Researcher: How does a small protein grip a helical surface where an exposed tryptophan and nonpolar side chains lie among positive charges? That is the problem posed by an LprI family lysozyme inhibitor from Leptothrix ochracea.

The target sequence is: MSKSTMIERTSPRLTPLHLVRTLVITSLLTSSVSAFSQRASSGQECFAQGANADARKCLAAMANRSDWVLVQAERDVANSLEQAIEEPMVRQRAVVALESASAAYRRYRQEQCGFQVALAAGGSGATHRRLLCEIALNEERTSQMRSIQGIVQ

The starting minibinder, 94 residues long, is: SDILEELAGLDPNSFYYDEEDGIVFLALFSDDDDDDDVAVGRFIGYLLSIGFIRNAFTSDGDDINLAIEINRSAKPTAEEIAEIFREAGRRLLS

The predicted pose of the binder on its target:
Amino acid sequence: MSKSTMIERTSPRLTPLHLVRTLVITSLLTSSVSAFSQRASSGQECFAQGANADARKCLAAMANRSDWVLVQAERDVANSLEQAIEEPMVRQRAVVALESASAAYRRYRQEQCGFQVALAAGGSGATHRRLLCEIALNEERTSQMRSIQGIVQ
Amino acid sequence: SDILEELAGLDPNSFYYDEEDGIVFLALFSDDDDDDDVAVGRFIGYLLSIGFIRNAFTSDGDDINLAIEINRSAKPTAEEIAEIFREAGRRLLS
């Protein structure tokens, strides 16, 4: 009796059932696409203002906001760790790990968005690329922080 | 200062107003390296003194980045914010 075929204990082939759910969700999402918020993340608002000269300032303000939101999400995770973990040494290690991960993320963000600037080859779009990169990365990181907070609570 | 002149000509399209949270996100640009920190401090101090804002935060970067918490009782429009900020800039330039 070989048990080497236990690879199928996970059921990724329930994906067809997800396709049925996706079709229902797609119908609902199609109905609510106009309600689906992209205001905080897309930077699309900055280009719809009709004045291309101010898109840089608008993007800079939105990138600033995205960092602000991320800082609040990180604080919320830290507060959740402080309340959820009773053993002081375990709690302190978790908070220090969060601080270390947050610092590493900011170093990564700087390097990745600098790479986007390099891809612009010094053109006038280099600043727009950097700012859009920051917004997108901060949004992804904020989502990760929100997910972690939900687990810790 | 370049910062105060930029504020004196501020356009509502040049900042992001999160009306739900009552926060204005503003990026300012300065080509000279004179007293930017002083100019920002005078601007924030004035807004605090007239009760228009509750608090303000800065962050490091290529730009001067401000997150300004509007006093919630004020509930201004973006144009009203721009006018108050322009008035502050003009007043502090004099």

Modeller: Every structure and every shift in binding here is computed, not measured. The binder lays its strands across that surface. Its I23, F25, F57 and A67 gather around target W68, while its E6, D18 and D62 form salt bridges with target K57, R65 and R130, respectively. Each trial alters the parent sequence, the best binder so far, and is compared with it.

Researcher: After Y16L and F25I together, does the binder attach better?

Modeller: No, it is predicted to attach less well. Y16, on strand 1, rests against target M62 and R65, and F25, on strand 2, against target N64, R65 and W68. Without the two rings, no reliable bound arrangement emerges. Lost packing is a plausible cause, but neither change can be blamed individually.

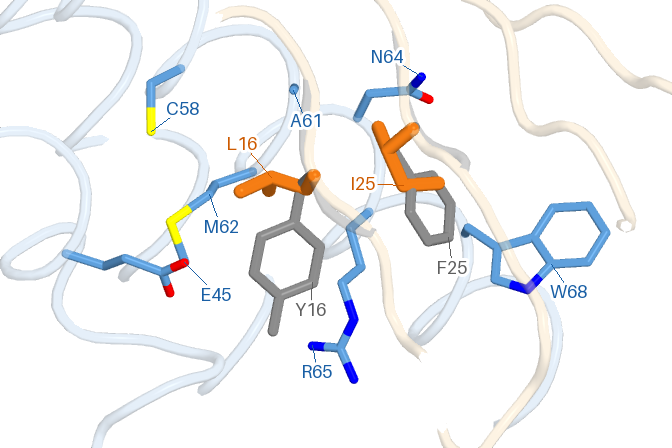
Y16L and F25I are overlaid on the parent pose near target M62, N64, R65 and W68, with old side chains gray, new ones orange and target residues blue. Here and below, any dashes link polar atoms that lie close in one sampled model; the text follows the consensus of the predictions, so the two can differ.

Researcher: Is F15K beneficial, detrimental or neutral?

Modeller: Detrimental, by prediction. F15 sits in a loop and only grazes target A61, yet the lysine variant cannot be placed with confidence. So small a contact does not explain the loss.

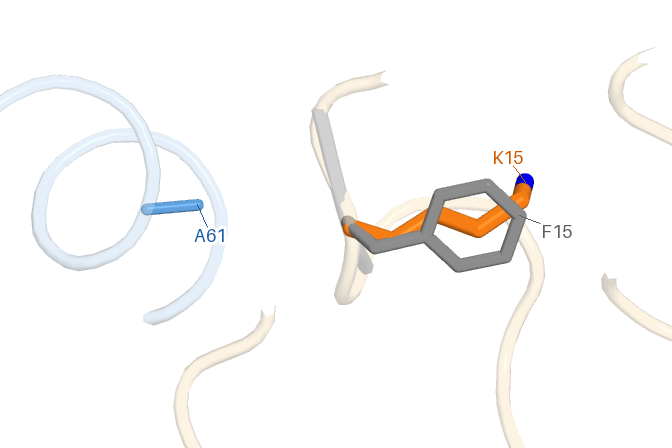
F15K is overlaid on the parent pose beside target A61.

Researcher: Does S14L improve binding, or is it a liability?

Modeller: Neither; it is modelled as neutral. The loop serine touches target K57, and leucine also reaches target D54 in a shifted pose. Extra hydrocarbon apparently gains little between charged residues.

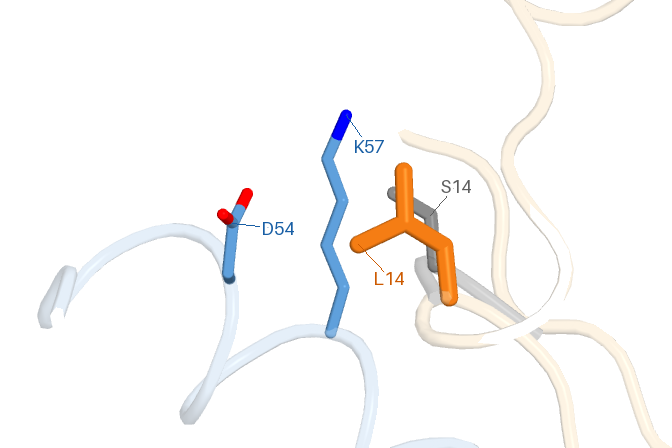
S14L is shown with target D54 and K57.

Researcher: Which way does affinity move with Y16V?

Modeller: Predicted affinity moves sharply upward, and V16 enters the parent sequence. Tyrosine lies against target M62 and R65, whereas valine meets A61 and M62. The binder shifts, and its N65 loses its packing against target N64. Valine is compact and favors strands, so it may seat the sheet better on this nonpolar patch.

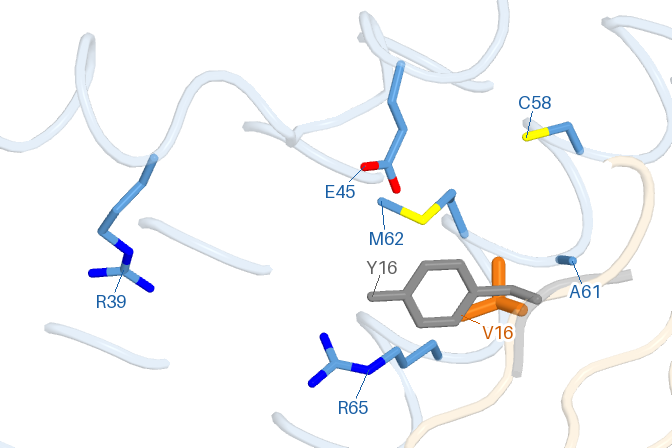
Y16V is shown with target A61, M62 and R65.

Researcher: With D18L and E69Q, would the binder hold on more firmly?

Modeller: No, far less firmly in the prediction. D18, on strand 1, pairs with target R65, while E69, on strand 4, just brushes target W68. The variant has no dependable pose. Losing the salt bridge is the likelier cause, although the changes are not separated.

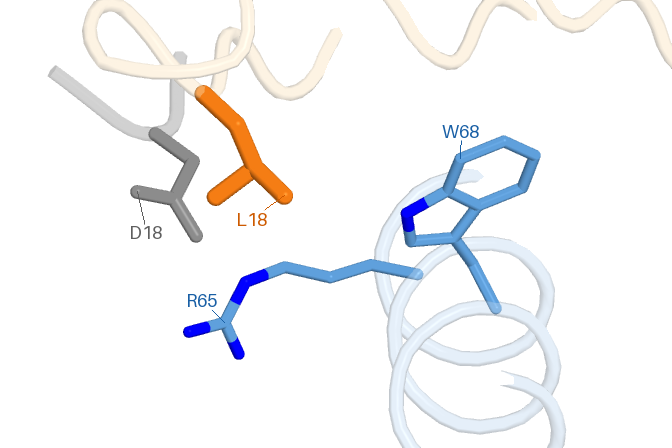
D18L is shown with target R65 and W68.

Researcher: Does it attach better after F29D?

Modeller: Yes, it is predicted to attach better, and D29 is carried forward. The loop phenylalanine leans on target R56 and K57; aspartate forms salt bridges with both. The pose moves, and binder E6 and S14 lose packing against target K57. Matching the two positive charges seems worth more than covering them with a ring.

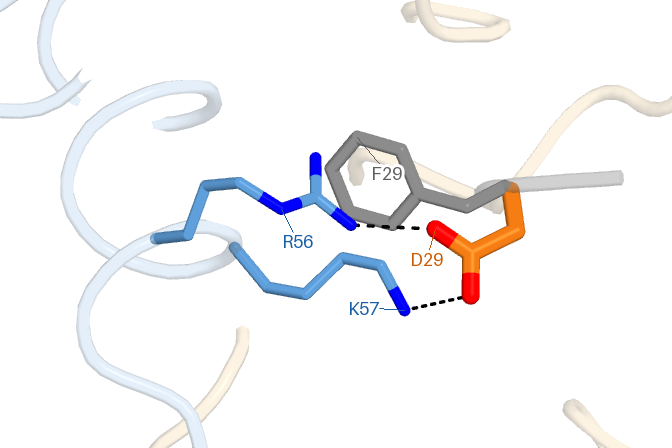
F29D is shown with target R56 and K57, the old binder overlaid on the new pose.

Researcher: Which label fits D62E?

Modeller: Neutral, as computed, so the parent sequence stands. Either acid in this loop pairs with target R130. The pose adjusts, but the longer side chain makes the same kind of bond.

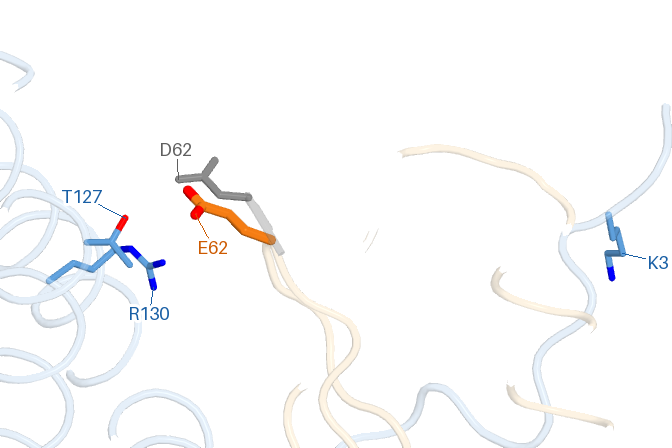
D62E is shown with target T127 and R130.

Researcher: Are E6M and D37P an improvement or a liability?

Modeller: A large predicted liability. Methionine removes the salt bridge from helix 1 to target K57 and finds no lasting partner. Position 37 has no stable contact before or after, but proline could disrupt helix 2. Either change might be responsible, and new packing by binder N13, S14 and A27 does not compensate.

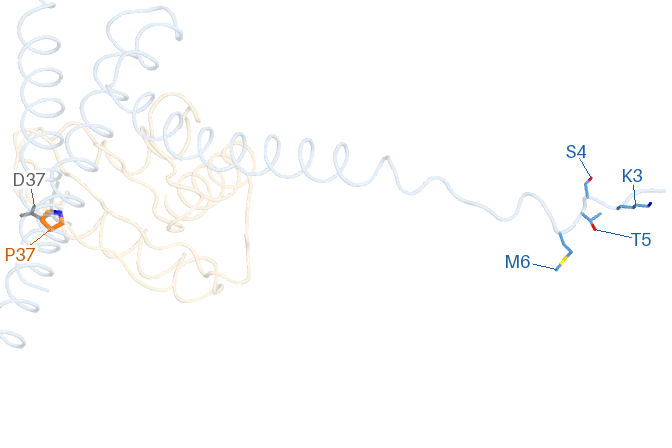
D37P is shown with target K3, S4, T5 and M6.

Researcher: Where does affinity go with F25E?

Modeller: Steeply downward, in the model. In the parent sequence, F25 spans target A61, N64, R65 and W68; with glutamate, no convincing complex forms. An acid might seem suited to target R65, but it probably cannot replace the ring's broad nonpolar surface.

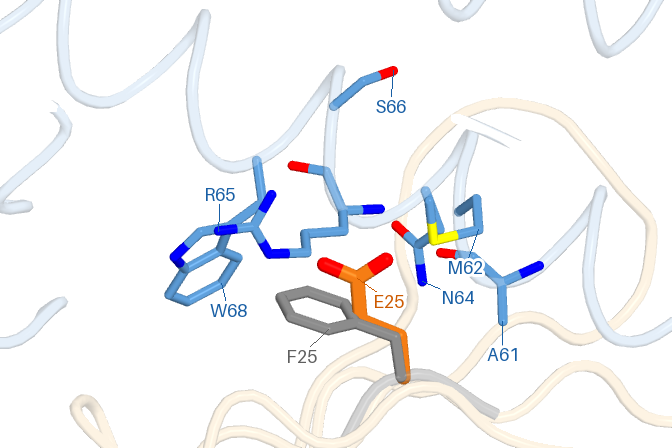
F25E is overlaid on the parent pose among target A61, N64, R65 and W68.

Researcher: Would S30E give a firmer hold?

Modeller: No, the expected hold is about as firm as before. The pose shifts, but neither residue in this loop keeps a target contact. Added negative charge seems to offer little without a partner.

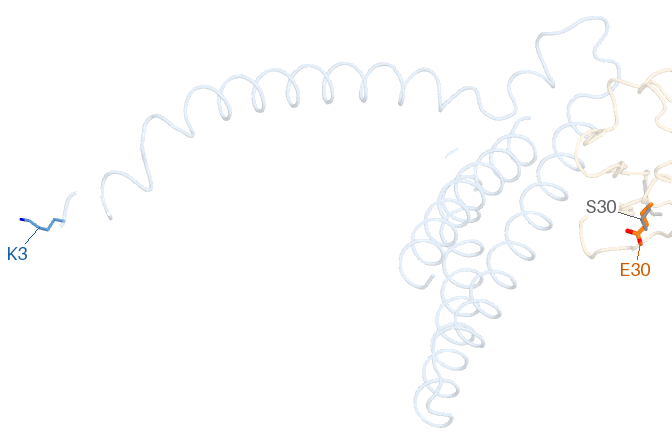
S30E is shown with target K3.

Researcher: Is attachment better after F25L?

Modeller: No, predicted attachment is much worse. The ring's contacts with target A61, N64, R65 and W68 give way to an uncertain pose. Since leucine is hydrophobic too, this result and the glutamate result suggest that the site needs phenylalanine's size and flat shape.

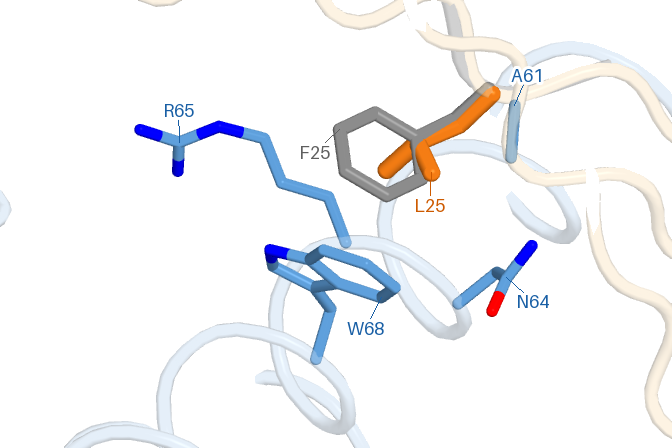
F25L is overlaid on the parent pose among target A61, N64, R65 and W68.

Researcher: How would you label E20R?

Modeller: Neutral in the prediction. Although the charge reverses and the binder moves, neither side chain engages the target consistently from this loop.

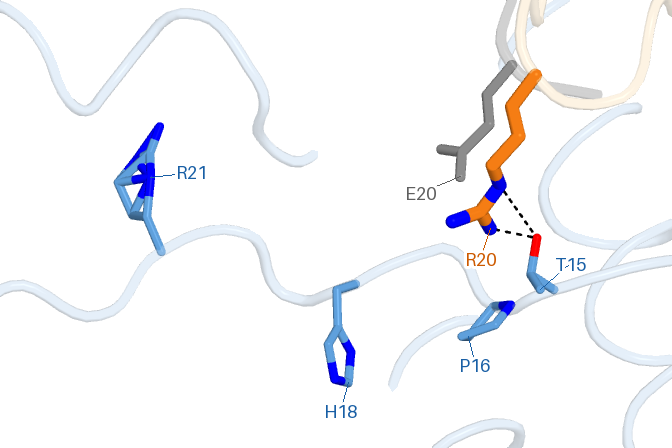
E20R is shown with target T15, P16, H18 and R21.

Researcher: Does D37E help or hinder binding?

Modeller: Neither, as modelled. The change keeps the charge on helix 2, and despite a shift in pose, glutamate has no regular target partner, just like aspartate.

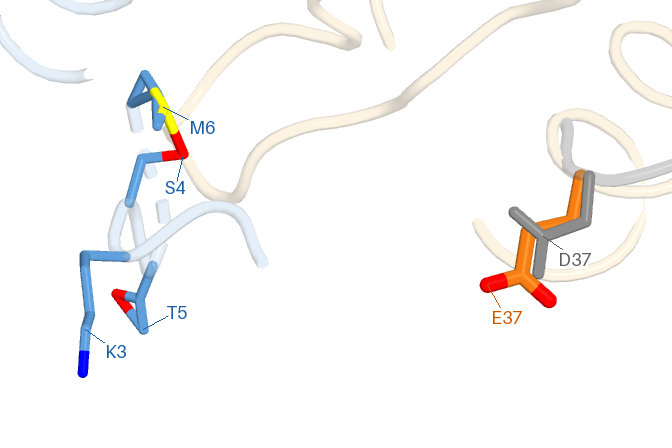
D37E is shown with target K3, S4, T5 and M6.

Researcher: Which direction does affinity take with D21G?

Modeller: Computed affinity stays roughly put. The pose changes, but this loop aspartate has no persistent contact to lose, and glycine adds none.

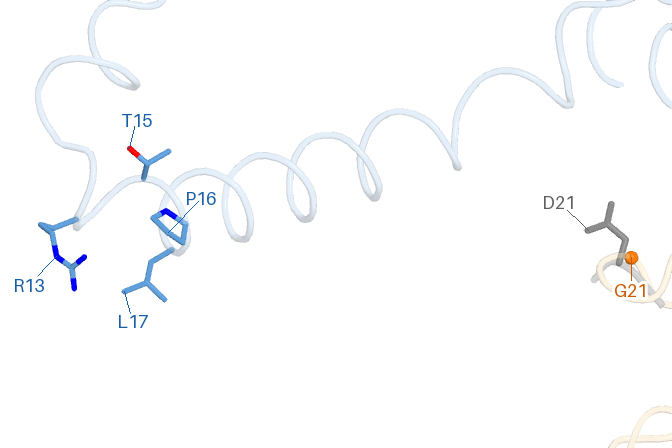
D21G is shown with target R13, T15, P16 and L17.

Researcher: Would D21L with D62E hold the target more firmly?

Modeller: Yes, more firmly by prediction, and both join the parent sequence. L21 now lightly touches target W68 and V69, E62 keeps the bridge to target R130, and binder A27 settles against target K57 as the pose shifts. D62E alone is neutral, which points toward leucine extending the nonpolar patch. Its contact is faint, however, and the two changes may act together.

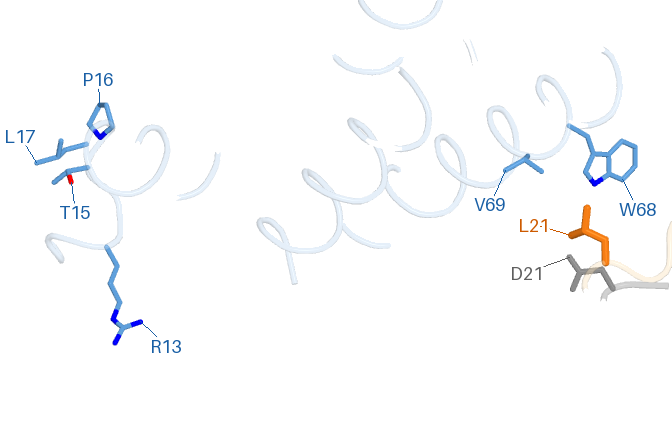
D21L is shown with target residues including W68 and V69.

Researcher: Are L21Y and N65V together beneficial, detrimental or neutral?

Modeller: Detrimental, the model says. Both turn glancing contacts into packing, Y21 against target W68 and V65, on strand 4, against target A60 and N64. Binder S59 also gains a hydrogen bond to target N64. But in the shifted pose, binder F57 and A67 lose their packing on target W68, and binder S14 loses its backbone hydrogen bond with target C58. The local gains apparently cost more valuable contacts elsewhere.

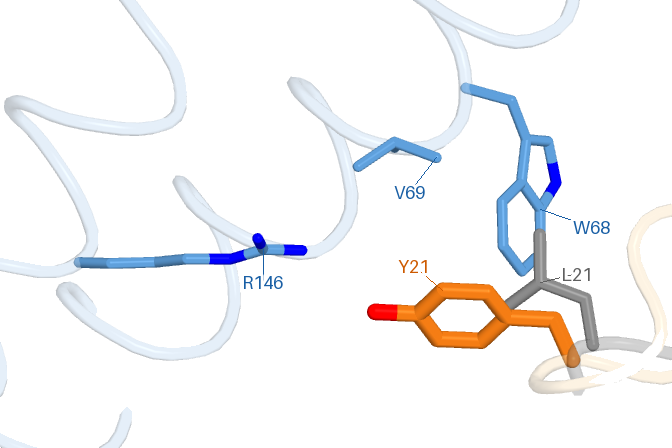
L21Y is shown with target W68, V69 and R146.

Researcher: Does I23V improve binding, or is it a liability?

Modeller: Neither; predicted binding is about the same, so I23 stays. Both branched side chains reach target W68 from strand 2, and a shift in pose seems to accommodate the shorter one.

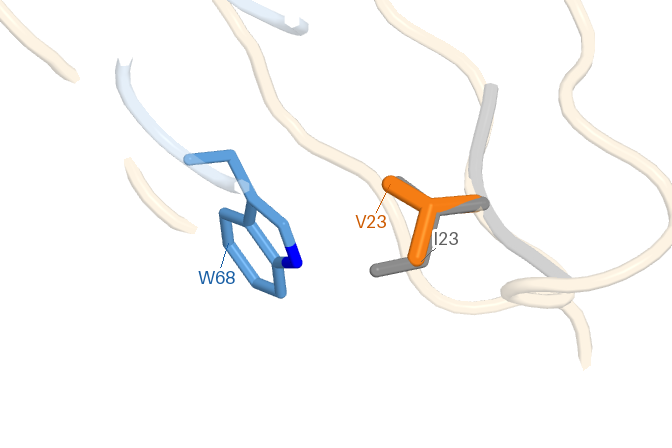
I23V is shown with target W68.

Researcher: Which design is best overall?

Modeller: The one carrying Y16V, D21L, F29D and D62E. It is predicted to bind far better than the start, with a confidently modelled interface.

Its sequence is: SDILEELAGLDPNSFVYDEELGIVFLALDSDDDDDDDVAVGRFIGYLLSIGFIRNAFTSDGEDINLAIEINRSAKPTAEEIAEIFREAGRRLLS

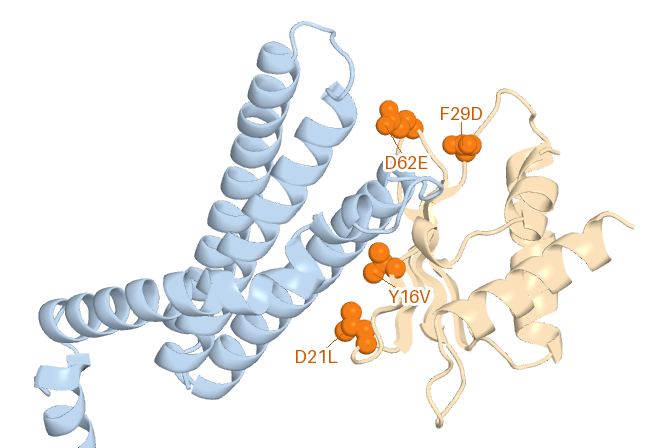
The final complex has the target in pale blue and the binder in pale orange, with side chains that differ from the start as orange spheres.

Researcher: What does this target want from a binder?

Modeller: The predictions favor a nonpolar center bordered by acids. At the center, binder F25 stays aromatic and joins I23, F57 and A67 around target W68, with valine tolerated at 23. Compact V16 suits target A61 and M62, and leucine at binder position 21 is favored at least alongside E62. At the border, binder E6 pairs with target K57, D18 with target R65, D29 with target R56 and K57, E62 with target R130, and D63 with target R56. The backbone of binder S14 bonds to target C58.

The predictions disfavor replacing binder F25 with leucine or glutamate, or F15 with lysine. Paired changes also caution against removing salt bridges, putting proline in helix 2, and adding local packing at the expense of the cluster around target W68. Changing charge where there is no steady partner is expected to gain little.